Fitting a minibinder to a dienelactone hydrolase

This site asks a binder to cover nonpolar surface while accommodating the charges around it. Aromatic residues, leucines, methionines and prolines lie near arginines and a run of acidic side chains, so each gain in burial has to be weighed against the cost of stripping water from a charged group. The target is a dienelactone hydrolase from Paracoccaceae, possibly one domain of the protein. All structures and outcomes here are computational predictions, reasonable guesses rather than measured results.

The target sequence is MAHILLFHSVLGLRPVEHGLADKWRAAGHKVTLPDLFDGRTAETYDDGFAILRDITLDEVSARALKGAGEVPTDSVLAGVSMGAGMASRAWETLPEAKGILFLAGPAPWVSHAAGTPVQMHAAKPEPFDEESVFEDWEADNPGARLDVFRYEDVGHYFLDESLPDYGAEADRLCRERCLAFLSAL

The starting 65-residue minibinder is MLPMRIRIDYNGKRIEILFSRDGFYRLKIFDEDDDKILFRKWLTEDQAEFFLSFFKGHDITIIDE

Predicted starting complex, target first:
Amino acid sequence: MAHILLFHSVLGLRPVEHGLADKWRAAGHKVTLPDLFDGRTAETYDDGFAILRDITLDEVSARALKGAGEVPTDSVLAGVSMGAGMASRAWETLPEAKGILFLAGPAPWVSHAAGTPVQMHAAKPEPFDEESVFEDWEADNPGARLDVFRYEDVGHYFLDESLPDYGAEADRLCRERCLAFLSAL
Amino acid sequence: MLPMRIRIDYNGKRIEILFSRDGFYRLKIFDEDDDKILFRKWLTEDQAEFFLSFFKGHDITIIDE
């Protein structure tokens, strides 16, 4: 049993994040899933980035860090896209974090990453990031126990069945890998 | 918030700062005519603004991509 702090994508807190959390709760984990956007959601990435600009990155980051202060210091940090960046920010403040899940792309390493189990899941190709971003990020790994999973023939947020990004097999496999990761911690 | 992509050409170097989907800025420094990365770092917004403050009065190109 782990406590997981899960951060949503730039589209806001939507049914897909609740579905991830509910699956992990059914497996016996506790999940904290803060709403960084105060109930606002978007159906396109452009609209999602507009919400982020309106709230501001500083305020969204502060909300993420507030969530980090309200969970156990050995929690698992998980995040989707923008949320992966928020998980990285939270990780900076939680050197005892038990594991890291970066979904739909990587996020910055922290100085205390060595020894920490990390999974990163992303489409290949990724619409938002050149492949050199993934190569550079993996090369910069300061010693985390990293597993990288790439998924072909899908879009950015391939877990979300409401989007054209969706891929049923990638979704199933990614969720299976996430559960196995969480169970092994 | 800073623009999505900034390019600064300075003293034979190409400096690029890109706002990325994870809410961080990616700094890359190249030689002017070379795609080999000489330096790279992911920055917070405050760090990116601090870095840019050293280039006040220089030509800064905002690229919308």
């Amino acid at each position: 049993m782990a406590h997981i702090l899960l951060f949503h994508s730039v589209l806001g807190l939507r049914p897909v994040e609740h579905g991830l959390a509910d699956k992990w709760r059914a497996a016996g984990h506790k999940v904290t899933l803060p709403d960084l956007f105060d109930g606002r959601t978007a159906e396109t990435y452009d609209d999602g980035f507009a919400i982020l600009r309106d709230i501001t990155l500083d305020e969204v980051s502060a909300r993420a860090l507030k969530g980090a202060g309200e969970v156990p210091t050995d929690s698992v940090l998980a995040g989707v896209s923008m949320g992966a960046g928020m998980a990285s920010r939270a990780w900076e403040t939680l050197p005892e974090a038990k594991g890291i899940l970066f979904l739909a792309g990587p996020a910055p390493w922290v100085s205390h990453a060595a020894g920490t189990p990390v999974q990163m899941h992303a489409a290949k190709p990724e619409p938002f990031d050149e492949e050199s971003v993934f190569e550079d990020w993996e090369a910069d790994n300061p010693g985390a126990r990293l597993d990288v999973f790439r998924y072909e023939d899908v879009g950015h947020y391939f877990l979300d069945e409401s989007l054209p990004d969706y891929g049923a097999e990638a979704d199933r496999l990614c969720r299976e890998r996430c559960l196995a990761f969480l169970s092994a911690l | 918030m800073l623009p999505m992509r900034i390019r600064i050409d300075y003293n034979g170097k190409r400096i690029e700062i890109l706002f990325s989907r994870d809410g961080f800025y990616r700094l890359k420094i190249f030689d002017e005519d070379d795609d080999k990365i000489l330096f790279r770092k992911w920055l917070t917004e405050d760090q990116a603004e601090f870095f840019l403050s050293f280039f006040k009065g220089h030509d800064i190109t905002i690229i919308d991509e």

At the outset, binder Arg21 reaches from a loop to target Ser81, Pro106, Phe128 and Asp129. On neighboring strands, binder Phe24 and Trp42 lie against the surface around target Pro108, while binder Met1 touches target Arg53 and Leu57. Changes always refer to the binder.

Candidate 1 combines p.Phe24Val and p.Arg40Gln and is expected to reduce affinity greatly. The Phe24 ring normally covers target Gly85, Arg89 and Pro108, and Arg40, on the next strand, pairs with target Asp140. Valine offers less surface and glutamine has no charge, so either could be responsible. No reliable binding mode emerges, and the starting design stays.

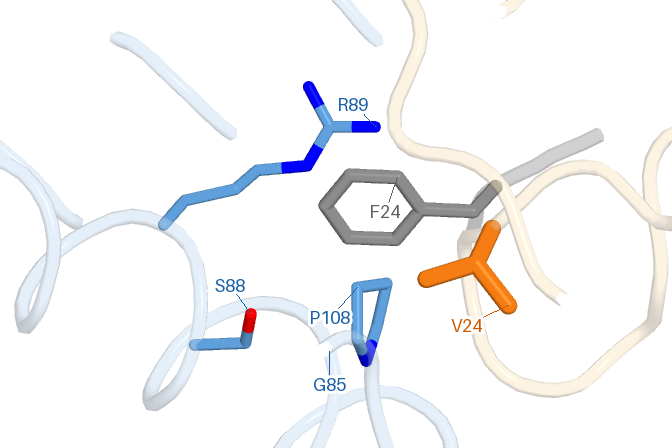
The p.Phe24Val change beside target Gly85, Ser88, Arg89 and Pro108, with the old side chain gray, the new one orange and target residues blue. These views use one predicted model apiece and draw its polar contacts as dashes; some don't hold up in repeat predictions, and the text doesn't count them.

Candidate 2 carries p.Arg21Glu alone, and predicted affinity falls sharply. Arginine forms a salt bridge with target Asp129 and hydrogen bonds to the backbone of Ser81 and Pro106. The glutamate version cannot be placed with confidence, plausibly because it brings a negative charge into partly nonpolar surroundings next to an aspartate.

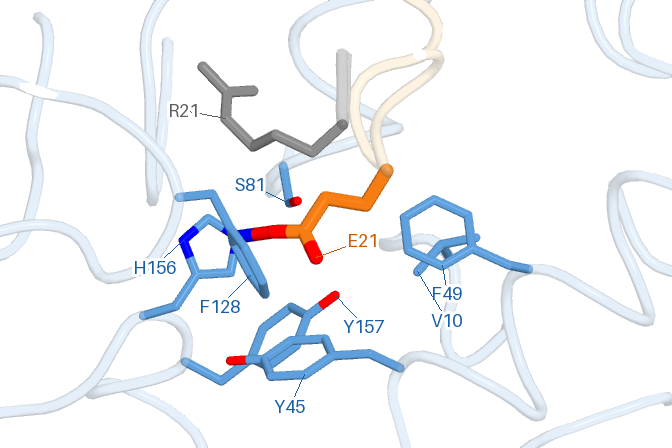
The p.Arg21Glu change among target Tyr45, Phe49, Ser81, Phe128 and His156.

Candidate 3 brings together p.Arg21Ser, p.Asp22Phe, p.Arg40Glu and p.Glu45Phe, with a large expected loss of affinity. Serine shortens the side chain at 21, phenylalanine adds bulk where Asp22 only grazes the target, and Glu40 reverses a charge facing target Asp136 and Asp140. Removing helix residue Glu45 from beside target Asp58 might relieve repulsion, but without a dependable complex these effects cannot be separated.

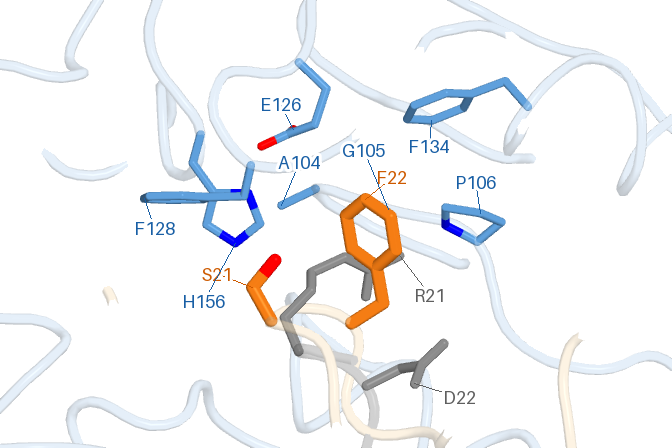
The p.Asp22Phe and p.Arg21Ser changes near target Gly105, Pro106, Phe128 and His156.

Candidate 4, with p.Asp22Glu, p.Arg40Leu, p.Trp42Met and p.Glu45Lys, is expected to reduce affinity. Lys45 does form a salt bridge with target Asp58, and Met42 keeps the tryptophan's packing partners. However, Leu40 gives up the pairing with target Asp140, Glu22 approaches the like-charged Asp129, and the binder shifts, costing Arg21 its hydrogen bond to Pro106. The starting design remains ahead.

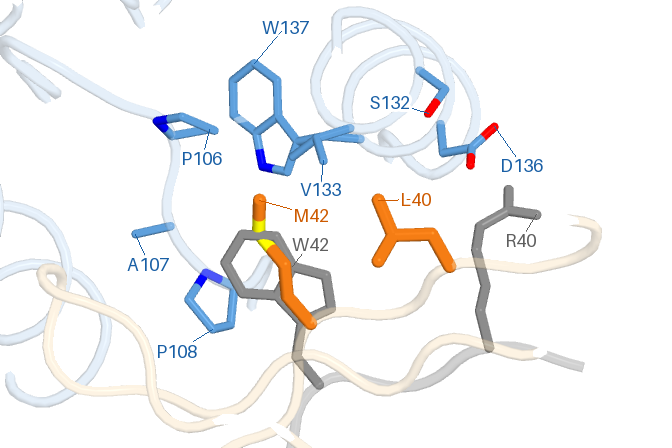
The p.Trp42Met and p.Arg40Leu changes facing target Pro106, Pro108, Val133, Asp136 and Trp137.

Candidate 5 pairs p.Arg21Met with p.Lys28Arg and is expected to enhance affinity. Met21 gives up the salt bridge to target Asp129 and nestles among Tyr45, Phe49, Phe128 and His156, keeping the main-chain hydrogen bond with Met82. A flexible thioether suits such an aromatic pocket. On the adjoining strand, Arg28 pairs with target Glu130, whereas lysine only brushed Ser132. Either change may contribute, and both enter the best design so far.

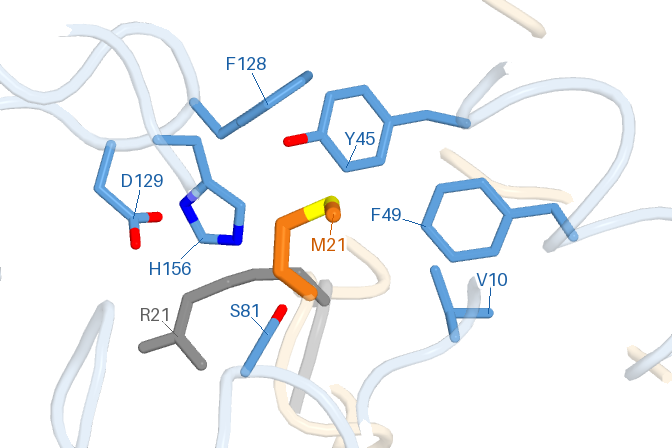
The p.Arg21Met change surrounded by target Tyr45, Phe49, Phe128, Asp129 and His156.

Candidate 6 introduces p.Tyr25His and p.Asp46Ala, and the expected result is much lower affinity. Strand residue Tyr25 makes only glancing contact with target Leu57, and helix residue Asp46 sits near the like-charged Asp58, yet replacing them leaves no credible complex. The contacts do not explain this, though an effect on the binder's own fold is possible.

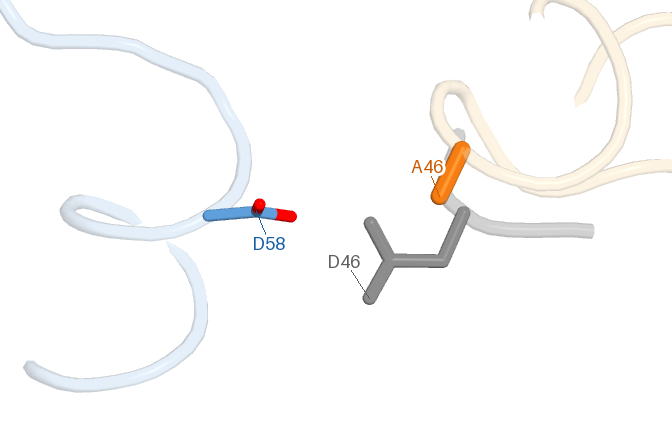
The p.Asp46Ala change near target Asp58.

Candidate 7 makes the single change p.Met1Phe, which is expected to reduce affinity. The terminal methionine lies along target Leu52, Arg53 and Leu57, while phenylalanine keeps only Leu52 and Arg53. A rigid ring may follow this surface less readily than a flexible chain.

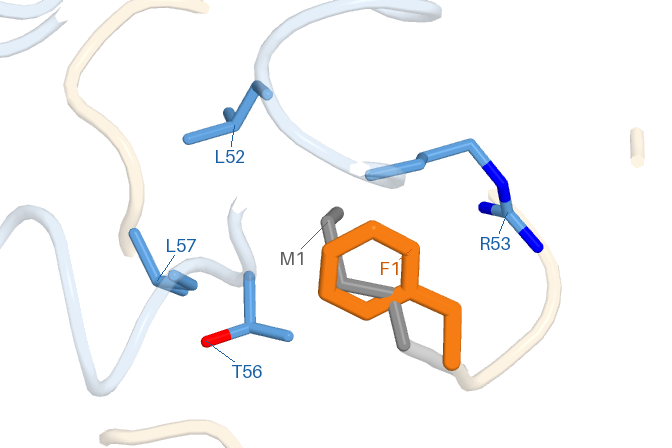
The p.Met1Phe change beside target Leu52, Arg53, Thr56 and Leu57.

In candidate 8, p.Trp42Phe brings a steep drop in predicted affinity. The indole spans target Pro106, Ala107 and Pro108, but the smaller ring reaches only Pro108. Since methionine could also span this patch, reach probably matters here beyond simply being aromatic. Tryptophan stays.

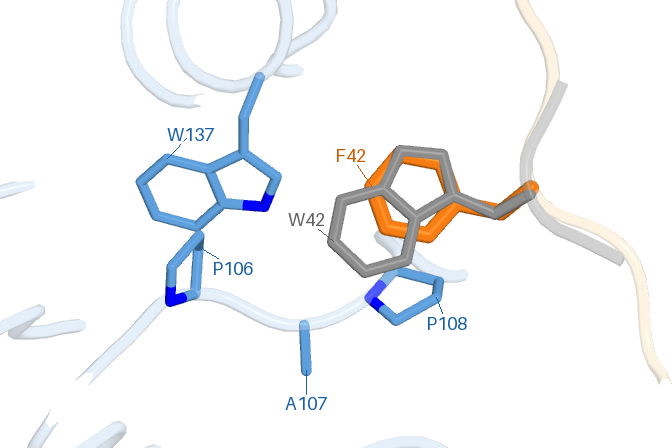
The p.Trp42Phe change against target Pro106, Ala107, Pro108 and Trp137.

Candidate 9 combines p.Phe19Leu and p.Gly23Glu and is expected to reduce affinity substantially. Strand residue Phe19 rests on target Phe49, Leu52 and Leu57, while Leu19 finds no stable partner here. Glu23 loses glycine's backbone hydrogen bond to target Arg89 and lies against Leu52, Leu57 and Met82, an unpromising place for a carboxylate. The binder shifts, and its Arg26 separates from target Asp129.

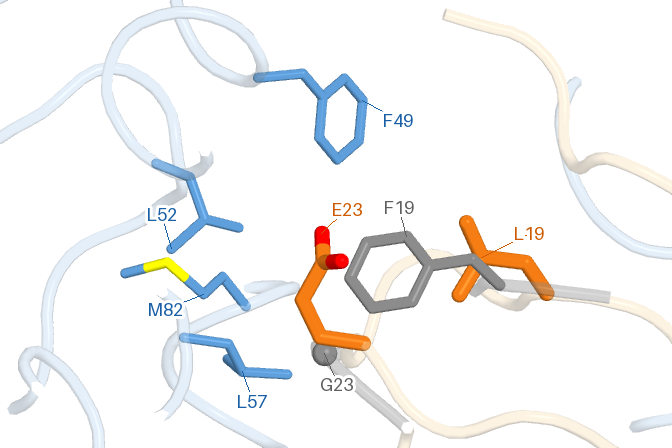
The p.Gly23Glu and p.Phe19Leu changes near target Phe49, Leu52, Leu57 and Met82.

Candidate 10 has only p.Gly23Ala, and an enhancement of affinity is expected. The backbone hydrogen bond to target Arg89 persists, and no new contact accounts for the gain. The methyl group may steady the start of the strand or fill a little nonpolar space. Ala23 joins the best design so far.

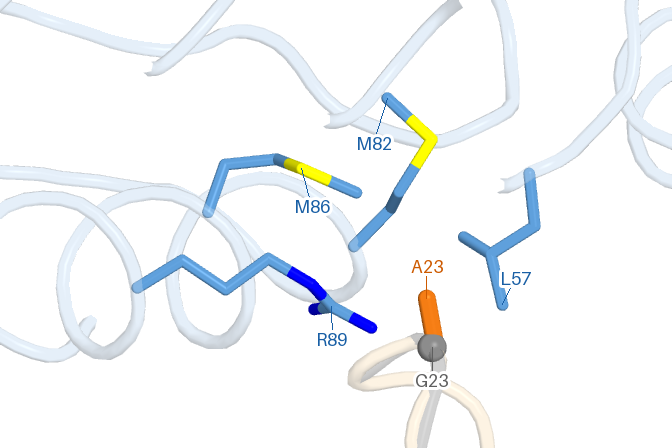
The p.Gly23Ala change near target Leu57, Met82, Met86 and Arg89.

Candidate 11 carries p.Leu18Lys, p.Phe19Leu, p.Ser20Met and p.Glu65Asn, together expected to enhance affinity. Lys18 makes no lasting contact, Leu19 retains only target Phe49, and Met20 now packs against Asp129. Terminal Asn65 keeps a backbone hydrogen bond to target Arg53. Elsewhere, binder Met21 gains a backbone hydrogen bond to Ser81, Ala23 touches Met82, and Arg40 leaves Asp140. No single change can claim the gain, but leucine is evidently tolerable at 19, which points suspicion at Glu23 in candidate 9. All four are carried forward.

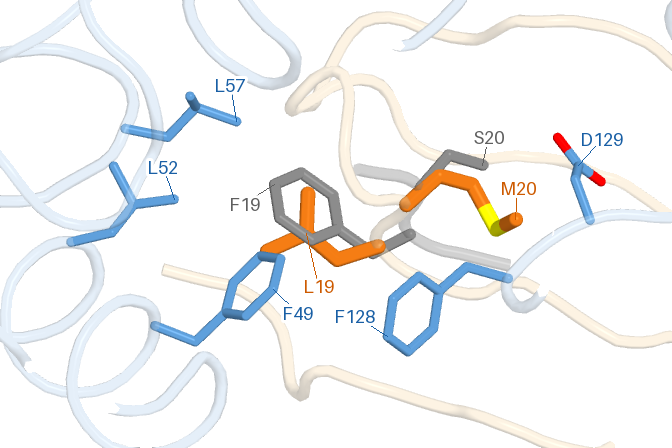
The p.Phe19Leu and p.Ser20Met changes beside target Phe49, Leu52, Leu57, Phe128 and Asp129.

Candidate 12, with p.Met1Gln, p.Asp22Asn, p.Arg28Gln and p.Arg40Lys, is expected to leave affinity about the same. Gln1 trades packing on target Thr56 and Leu57 for a hydrogen bond to the Arg53 backbone, and Asn22 gains one to the Pro106 backbone. Gln28 forfeits salt bridges with target Asp129 and Glu130. Lys40 keeps Asp136 but loses arginine's links to Glu130, Ser132 and Val133. Gains and losses may cancel, and none of these changes is kept.

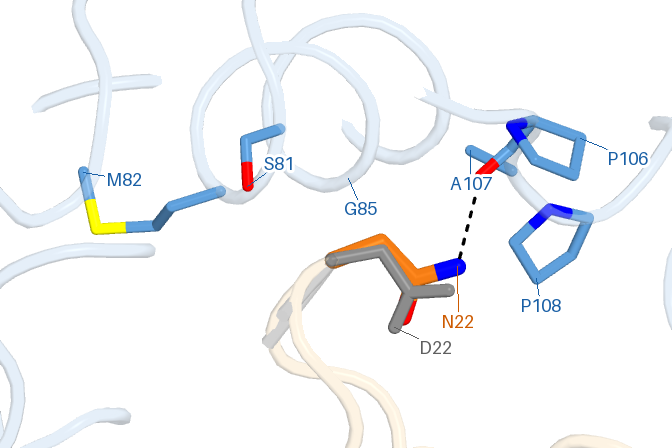
The p.Asp22Asn change near target Ser81, Met82, Gly85 and Pro106.

Candidate 13 makes p.Leu2Pro, p.Leu19Ile, p.Ala23Gly and p.Arg40Gln, and predicted affinity is far lower. Proline, which lacks an amide hydrogen, loses the backbone bond to target Arg53. Ile19 leaves Phe49, Gly23 loses Met82 and Arg89, and Gln40 merely skims Asp136. The binder shifts as several supports disappear together. Only the return to glycine has separate evidence against it.

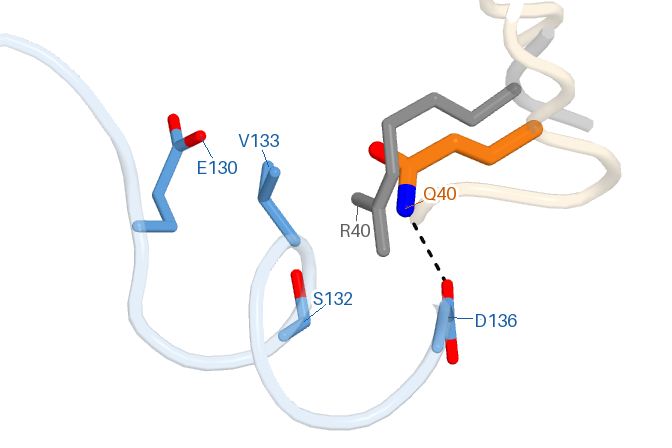
The p.Arg40Gln change facing target Glu130, Ser132, Val133 and Asp136.

For candidate 14, comprising p.Ala23Val, p.Phe24Tyr, p.Arg40Asn and p.Glu45His, a large reduction in affinity is expected. Val23 touches target Leu52, Leu57 and Met82 but loses the backbone bond to Arg89, as glutamate did. Tyr24 preserves the ring's packing and hydrogen bonds to Arg89, while His45 only brushes Leu57. Asn40 replaces arginine's network with a hydrogen bond to Asp136. Crowding at 23 and lost charge at 40 are plausible causes, though neither is isolated.

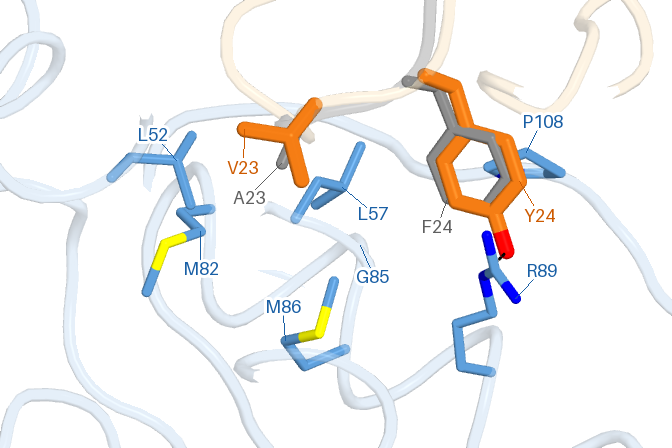
The p.Ala23Val and p.Phe24Tyr changes among target Leu57, Met82, Gly85, Arg89 and Pro108.

Candidate 15 pairs p.Asp22Asn with p.Asp64Lys, and expected affinity is essentially unchanged. Asn22 again hydrogen bonds to the target Pro106 backbone, while strand position 64 stays out of steady contact. Binder Ala23 loses Met82, Arg28 loses Asp129, and Arg40 loses Glu130, perhaps offsetting the new bond. Neither change is retained.

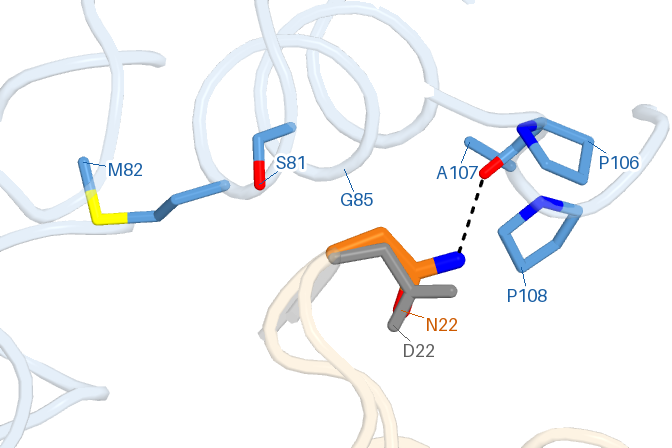
The p.Asp22Asn change beside target Ser81, Gly85, Pro106 and Pro108.

The best design overall is candidate 11, which has a confidently modelled interface and is expected to bind much more strongly than the start. It carries p.Leu18Lys, p.Phe19Leu, p.Ser20Met, p.Arg21Met, p.Gly23Ala, p.Lys28Arg and p.Glu65Asn.

Its sequence is MLPMRIRIDYNGKRIEIKLMMDAFYRLRIFDEDDDKILFRKWLTEDQAEFFLSFFKGHDITIIDN

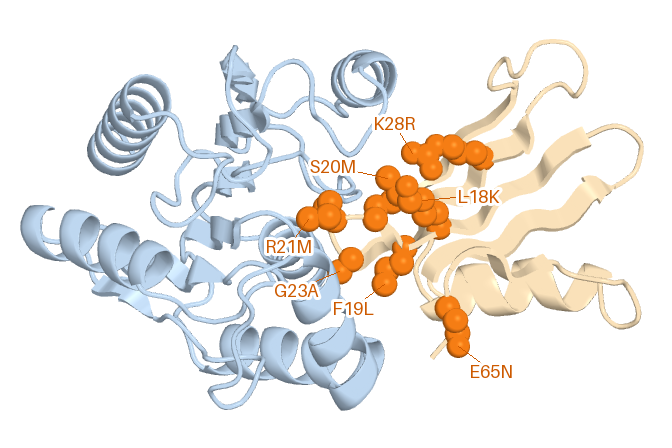
The whole final complex, with the target pale blue, the binder pale orange and side chains that differ from the start as orange spheres.

For this target, the predictions favor a nonpolar center with positive charge along the acidic edge. Binder position 21 suits a flexible hydrophobe such as methionine, reaching target Tyr45, Phe49, Phe128 and His156, and Leu19 adds packing on Phe49. Position 23 favors a small alanine with its backbone bonded to target Arg89. An aromatic ring at 24 covers target Gly85, Arg89 and Pro108, and tryptophan at 42 covers Pro108, Val133 and Trp137. Binder arginines at 26, 28 and 40 meet target Asp129, Glu130 and Asp136, although the charge at 28 appears dispensable in some combinations. Both binder termini hold target Arg53 through backbone hydrogen bonds.

The clearest things to avoid are glutamate at 21 and phenylalanine at 1 or 42. Larger residues at 23 and loss of positive charge at 40 also accompany weaker predicted binding, though always alongside other changes. Removing the like charges near target Asp58 shows no predicted benefit in the combinations tried, and an added hydrogen bond or salt bridge should be judged by what the rest of the interface gives up to make it.